# Fitting a nanobody to a heavy-metal-associated domain

A lysine stands out on one helix of our target, offering both a positive charge and a long hydrocarbon stem beside a patch of nonpolar side chains. The target is a heavy-metal-associated domain-containing protein from Mucilaginibacter, possibly just one domain of it, and the binder is a nanobody. All structures here are predicted, and every verdict on binding is computed from their interfaces rather than measured.

Target sequence: MAASKTILFKTSMKCAGCVASVTPGLDALKEVRSWKADVSGAEKTLTVDAEETAIPIVVAVLEKVGFKAERIS

Starting nanobody: QVQLQESGGGLVQAGGSLRLSCAASGNTDDIIFTGWYRQAPGKERELVAGISSSGRTAYADSVKGRFTISRDNAKNTVYLQMNSLKPEDTAVYYCAVLVLDVLLGGRLTAYWGQGTQVTVSS

Structure prediction before any mutation:
């Protein structure tokens, strides 16, 4: 297995309901070792432990459900 | 319910080029990612290059600068242009799509092609 990295995204998810809607898709990604969303602050973030090649897939999951994601780390 | 037709593999000398094609048919509306994967004898299948539904691409480090993935939406076809081929690129190359069905609770399904052999001789 190639080494994973901690990748940080800014997202348009605003609340716990938004996080719940993306959870099945993110949990199904074998390329993602773990993830955590934080929608409690002014910046809405998603932290993902995965290989960089998973970035387009993670973004596509959020976009398909209706949210935006932009890598900030 | 996605079917994939791969083409473009073959035998080529080191330094040469090949272009792989993956045509998708069936219920393609929920495809979120299309990838080319390869498997050499005795090794695990690995992602070589992929392209998302919004056009974002990813490449394995071993192929960056040599391989280019692209998509023709009118034909539902994804291409992998492989330049500057090396003997270590020898493998069976598989096309795969990921389908995310939002209406079925976010079910993620992978559909795979049958594979096409790429052999790079020295």

Numbering is sequential along each chain, not an antibody scheme. Residues belong to the binder unless marked as the target's.

Our lysine is target Lys64, which starts out salt-bridged to Asp30 and flanked by Ile32, Leu100 and Val102. Ser54 and Arg56 engage target Glu63, while Phe33 and Leu98 meet target Ile57. Each mutant is made from, and compared with, the best design so far, called the baseline.

## Mutant 1

How do F33L, S54R and R56K affect complex formation?

Result: It is predicted to be strongly disfavoured, with no reliable pose. In the baseline, Phe33 rests against target Ile57, Ser54 hydrogen-bonds to target Glu63, and Arg56 forms a salt bridge with that glutamate. More positive charge might seem to suit an acid, but fit may matter more than charge.

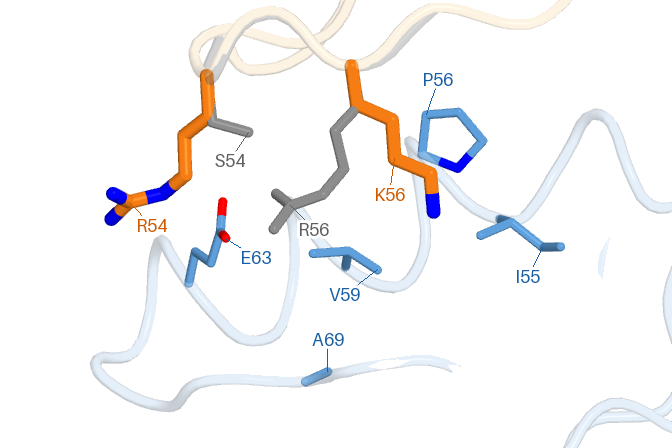
R56K and S54R overlaid on the baseline pose near target Pro56, Val59 and Glu63, with old side chains gray, new ones orange and target residues blue. Here and below, any dashes link polar atoms that lie close in one sampled model; a bond that most other predictions lack is treated as absent in the text.

## Mutant 2

Does binding rise after Y59L and L100M?

Result: Yes, it is predicted to rise, and both mutations enter the baseline. Met100, flexible and nonpolar, keeps leucine's contacts with target Val61 and Lys64. Position 59 still only grazes target Thr53, and Ser52 loosens from target Pro56. These contacts do not explain the gain.

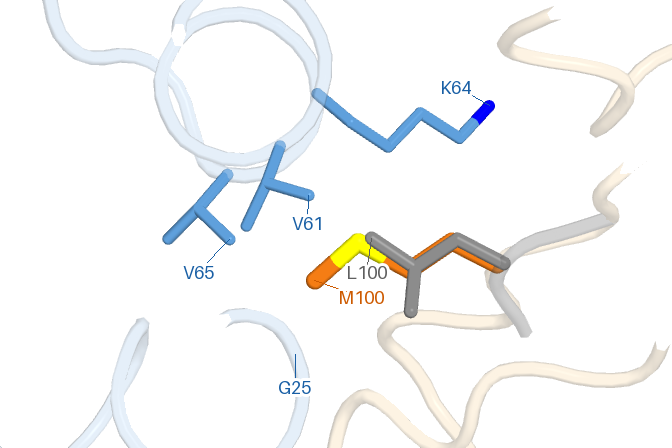
L100M beside target Val61, Lys64 and Val65.

## Mutant 3

Would D30E, S52V, T57P and L108Y mature affinity?

Result: No, predicted affinity erodes sharply, and no dependable pose emerges. Glutamate lengthens the side chain that paired with target Lys64, and tyrosine may crowd Leu108's place against target Gly25, Ala28 and Leu29. Ser52 and Thr57 made only light contact, although proline could strain their loop.

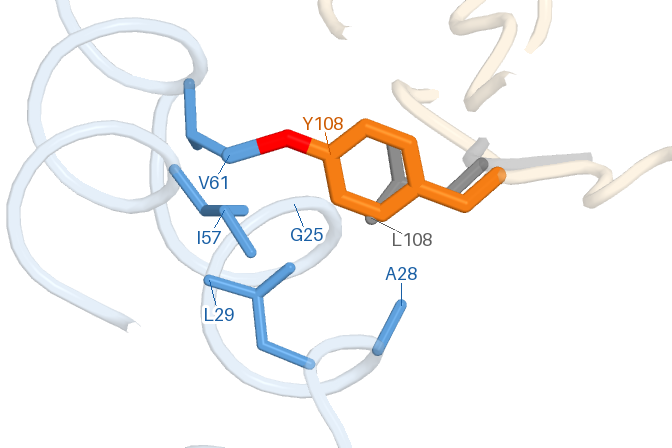
L108Y near target Gly25, Ala28 and Leu29.

## Mutant 4

Suppose we introduce R56Y and M100L: what happens to binding?

Result: Predicted binding decreases greatly, leaving the pose uncertain. Leu100 already sat against target Val61 and Lys64 in the starting design, so suspicion falls on R56Y. A rigid ring may be unable to follow arginine's path along target Pro56 and Val59.

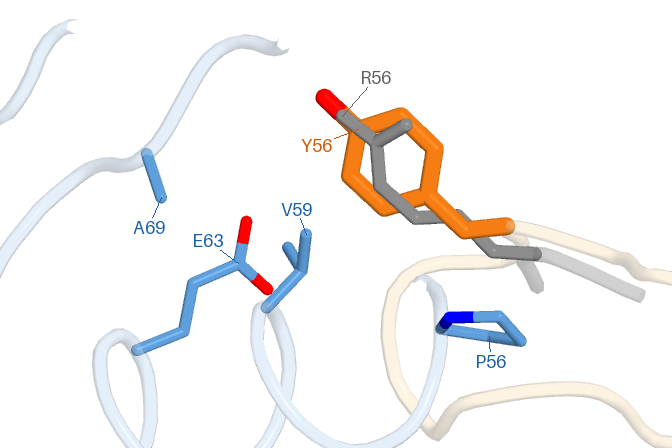
R56Y near target Pro56, Val59 and Glu63.

## Mutant 5

What happens if we go with S54T, M100V and G106V?

Result: Modelled binding gets much weaker, and the binder has no settled position. All three add branching near the backbone. That could disturb Ser54's hydrogen bond to target Glu63, shorten position 100's reach toward target Val61, or crowd target Pro24 and Gly25, which Gly106 brushed.

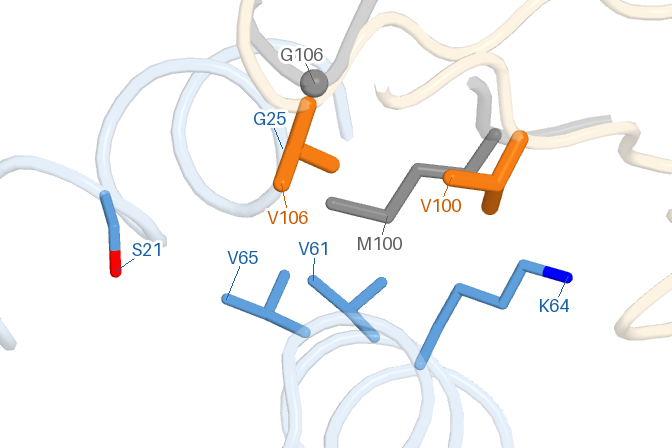
G106V and M100V near target Gly25, Val61 and Lys64.

## Mutant 6

How does complex formation respond to I32V, S54P, G105L and L108S?

Result: It is predicted to be heavily disfavoured, without a credible pose. Ile32 covered target Ala60, Val61 and Lys64, and Leu108 covered target Ala28 and Leu29, so smaller replacements probably bury less surface. Proline also removes the Ser54 hydroxyl, while Leu105 adds bulk near target Pro24.

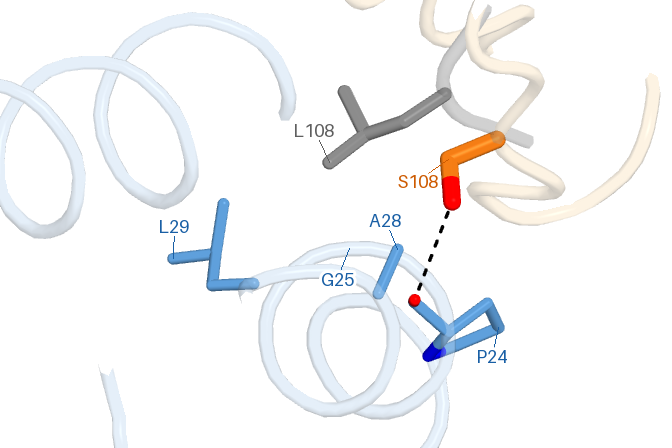
L108S near target Gly25, Ala28 and Leu29.

## Mutant 7

Do S52L and M100Y raise binding?

Result: No, predicted binding falls steeply, and the pose is unresolved. Ser52 skimmed target Pro56 and Ala60, while Met100 lay against target Val61 and Lys64. Both replacements are bulkier and may need more room than the helix surface allows.

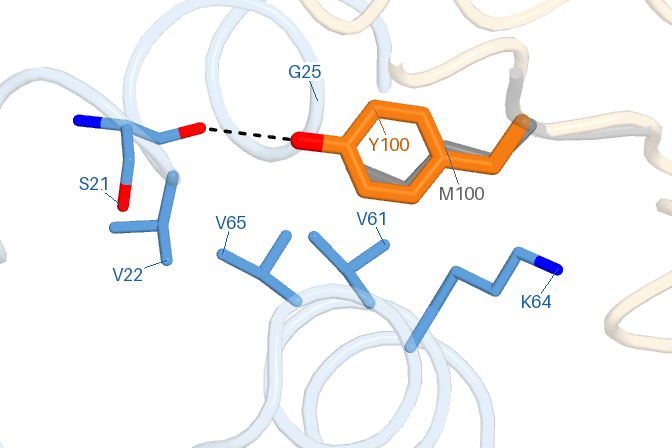
M100Y near target Val61, Lys64 and Val65.

## Mutant 8

Are I32V, R56Q and V102I an affinity-maturing set?

Result: No, computed affinity drops far, with no trustworthy pose. The valine and isoleucine swaps look mild, but both sit against target Lys64. Glutamine is shorter than Arg56 and may cover target Pro56 and Val59 less well. We cannot separate these effects.

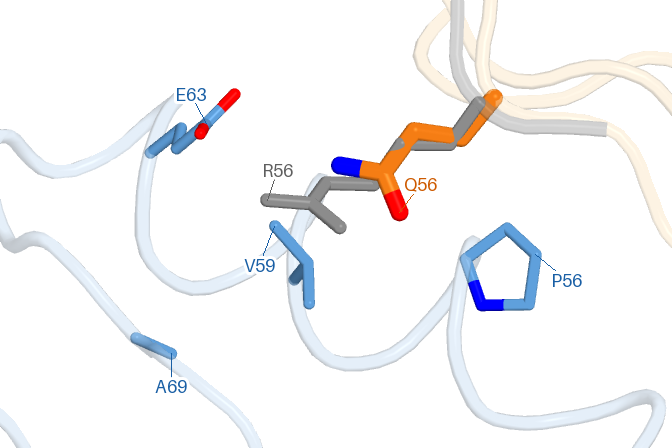
R56Q near target Pro56, Val59 and Glu63.

## Mutant 9

If we introduce D29G, D30E and F33D, what becomes of binding?

Result: It is predicted to decrease drastically, and no pose stands out. Asp29 was only lightly touching target Lys64, but Asp30 held the salt bridge. F33D also puts a charge where a ring covered nonpolar target Ile57, which is likely to be costly.

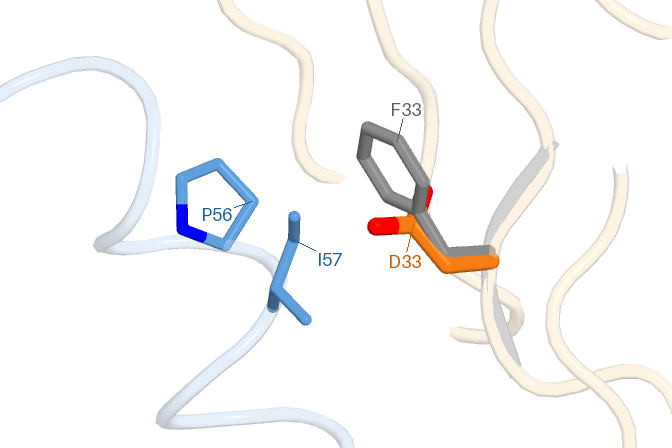
F33D overlaid on the baseline pose beside target Pro56 and Ile57.

## Mutant 10

Where do I32K, S52Y, L98F and M100T take binding?

Result: It gets much weaker in the prediction, which cannot place the binder reliably. Lys32 brings positive charge toward target Lys64, and Thr100 offers less nonpolar surface to target Val61. The new rings at 52 and 98 may crowd target Pro56 and Ile57, respectively.

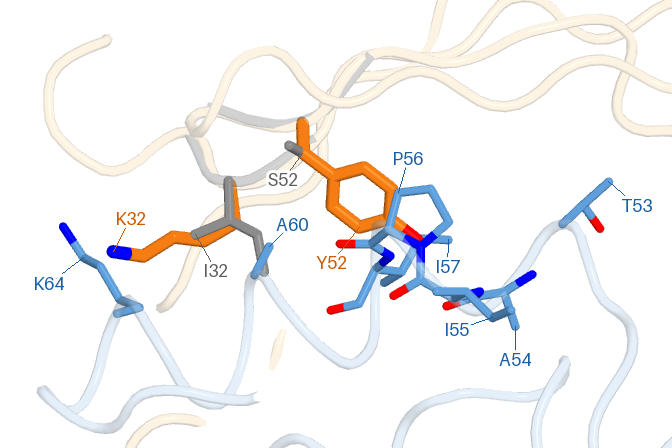
S52Y and I32K overlaid on the baseline pose near target Pro56, Ala60 and Lys64.

## Mutant 11

What do R56E and M100L do to complex formation?

Result: It is predicted to be strongly disfavoured, with the pose in doubt. Leu100 is the starting residue, so R56E is the likelier cause. It shortens the side chain lying along target Pro56 and Val59 and places an acid near target Glu63.

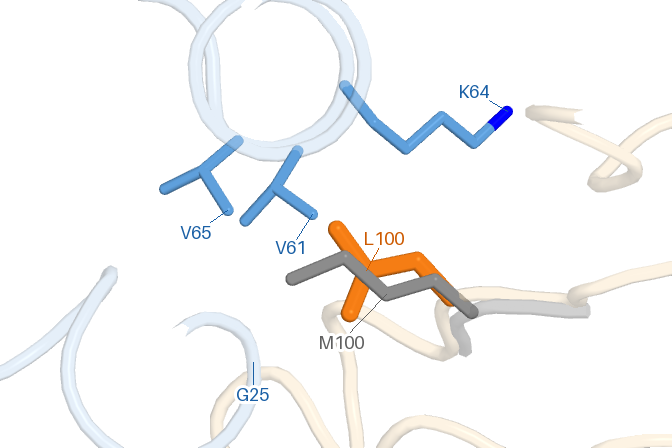
M100L beside target Val61, Lys64 and Val65.

## Mutant 12

Does binding rise with S52A, S54E, R56K and L108N?

Result: No, it is predicted to fall, and the binder adopts a different pose. Glu54 and Lys56 have no stable partners, and Ala52 grazes target Ala16. Asn108 leaves target Ala28 and Leu29 to rest against target Trp35, hydrogen-bonding with the backbone there and at target Ala37. The new bonds apparently do not repay the loss of the original site.

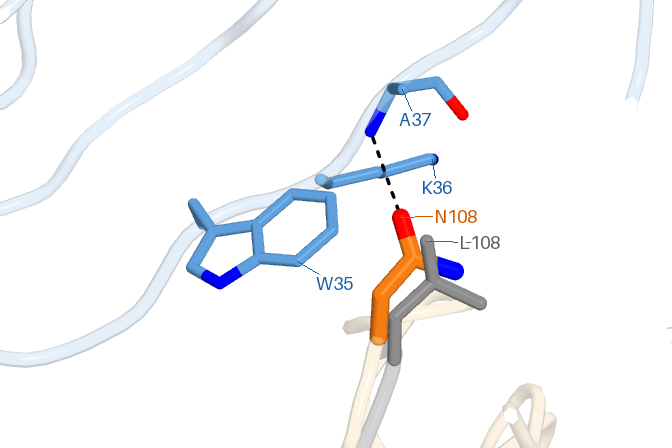
L108N near target Trp35, Lys36 and Ala37, with the baseline binder overlaid on the mutant's pose.

## Mutant 13

Would I31V, M100L and L104A count as affinity maturation?

Result: Yes, predicted affinity matures, and this becomes the baseline. Leu100 keeps methionine's contacts with target Val61 and Lys64, while positions 31 and 104 have no steady target contact before or after. The contacts leave the gain unexplained, but M100L's presence here strengthens the case against the Arg56 replacements in mutants 4 and 11.

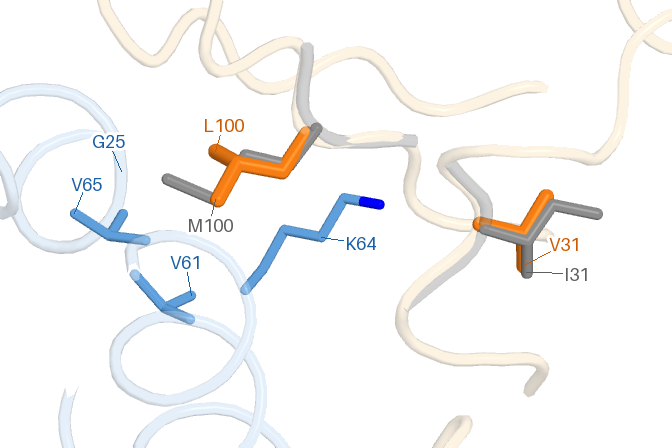
M100L and I31V, with target Val61, Lys64 and Val65.

## Mutant 14

Say we introduce F33L, R56Y, L100R and G106Q: how does binding change?

Result: Predicted binding decreases severely, and no pose is convincing. R56Y removes this baseline's salt bridge to target Glu63, and Arg100 sets a positive charge beside target Lys64. Leu33 offers less surface to target Ile57, while Gln106 may crowd target Pro24 and Gly25.

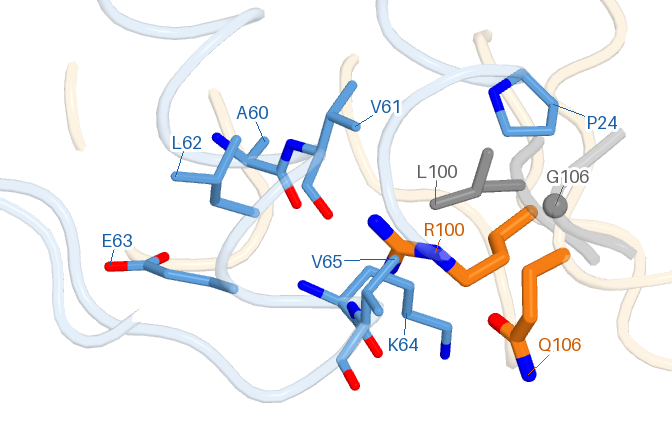
L100R and G106Q overlaid on the baseline pose near target Pro24, Val61 and Lys64.

## Mutant 15

What happens if we go with D29L and V102E?

Result: Modelled binding gets weaker. Position 29 brushes target Lys64 either way. Val102 sat snugly against that lysine, whereas Glu102 only grazes it and target Val65, forming no salt bridge. This suggests that the lysine's stem is better served by a nonpolar neighbour.

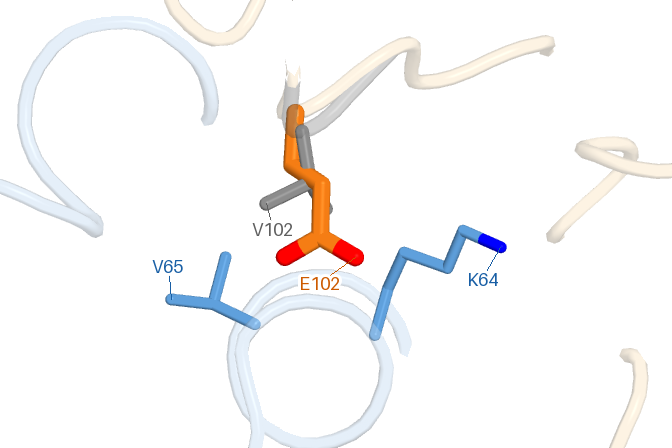
V102E beside target Lys64 and Val65.

## Mutant 16

Do D30Q and I32L favour complex formation?

Result: No, it is predicted to be greatly disfavoured, with no well-defined pose. Neutral glutamine cannot reproduce Asp30's salt bridge to target Lys64. Leucine matches Ile32 in size but branches differently, which may spoil the fit against target Ala60 and Val61.

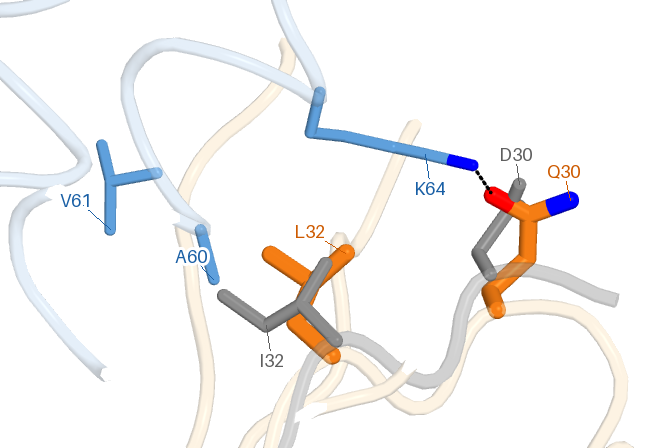
I32L and D30Q near target Ala60, Val61 and Lys64.

## Mutant 17

Does binding rise after D29Y, D30Y and V102I?

Result: No, it is predicted to fall sharply. Tyr30 and Ile102 still lie against target Lys64, and Tyr29 gains a backbone hydrogen bond to it, but Asp30's salt bridge is gone. Contact alone seems a poor substitute for the charge pair, although no mutation is isolated here.

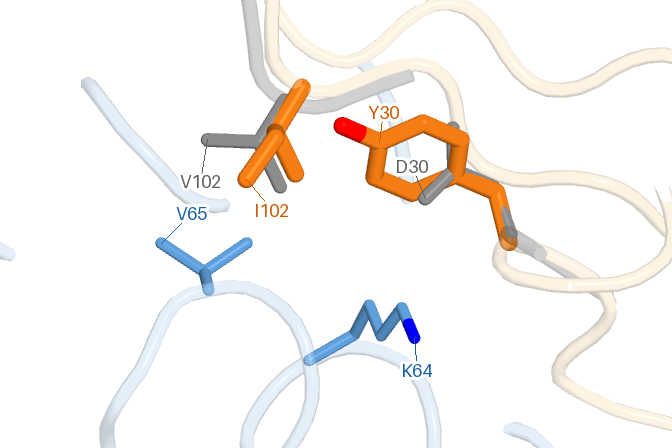
D30Y and V102I beside target Lys64 and Val65.

## Mutant 18

Would T57I, A58G, L98N and L103A mature affinity?

Result: Yes, affinity is predicted to mature, and all four join the baseline. Gly58 touches target Thr53 and Pro56 more lightly than alanine did. Positions 57 and 98 still only skim target Pro56 and Ile57, respectively, and 103 has no steady contact.

The gains appear elsewhere: Phe33 reaches target Pro56, Tyr37 meets target Glu31, and Leu108 closes on target Gly25. Perhaps the mutations together let the binder settle more closely.

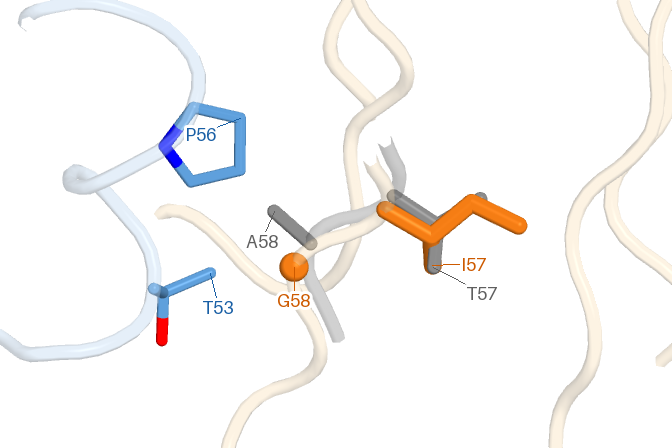
A58G and T57I near target Thr53 and Pro56.

## Mutant 19

Suppose we introduce D29N and F33I: what happens to binding?

Result: Predicted binding decreases greatly. Asn29 still grazes target Lys64, and Ile33 keeps the ring's contacts with target Pro56 and Ile57. Yet Tyr37 loses target Glu31, and target Gly25 loses both its close contact with Leu108 and its backbone hydrogen bond with Gly106. The ring may help seat the whole binder, though D29N could contribute too.

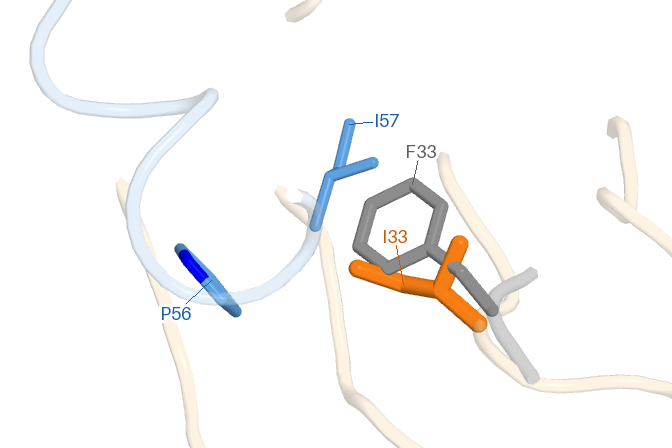
F33I beside target Pro56 and Ile57.

## What this target wants

Mutant 18 is the best overall, with a confidently modelled interface and far better predicted binding than the start. It carries I31V, T57I, A58G, Y59L, L98N, L103A and L104A, with position 100 back at leucine.

Final nanobody: QVQLQESGGGLVQAGGSLRLSCAASGNTDDVIFTGWYRQAPGKERELVAGISSSGRIGLADSVKGRFTISRDNAKNTVYLQMNSLKPEDTAVYYCAVNVLDVAAGGRLTAYWGQGTQVTVSS

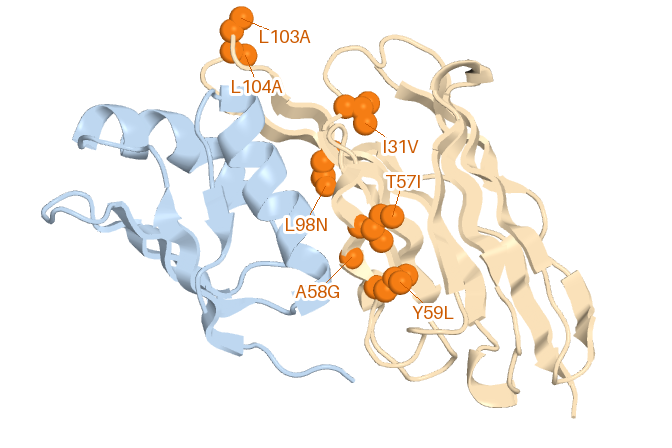
The final complex, with the target pale blue, the binder pale orange and side chains that differ from the start as orange spheres.

The predictions favour surrounding target Lys64 with a short acid, Asp30, and nonpolar Ile32, Val102 and leucine or methionine at 100. Positions 32 and 100 also cover target Val61. Target Glu63 is best served by the small hydroxyl side chain of Ser54 and by Arg56, whose long stem lies along target Pro56 and Val59.

They also favour the Phe33 ring over target Pro56 and Ile57, Leu108 against target Gly25, Ala28 and Leu29, and glycine at 106, with its backbone bonded to target Gly25. From the framework, Tyr37 hydrogen-bonds to target Glu31, and Leu47 meets target Thr53 and Ala54.

Since every mutant combines changes, these preferences are inferences. The predictions argue against removing either salt bridge, adding charge at 32, 33, 100 or 102, and adding bulk at 52 or 106. They favour preserving the central contacts and varying the positions that touch the target lightly or not at all.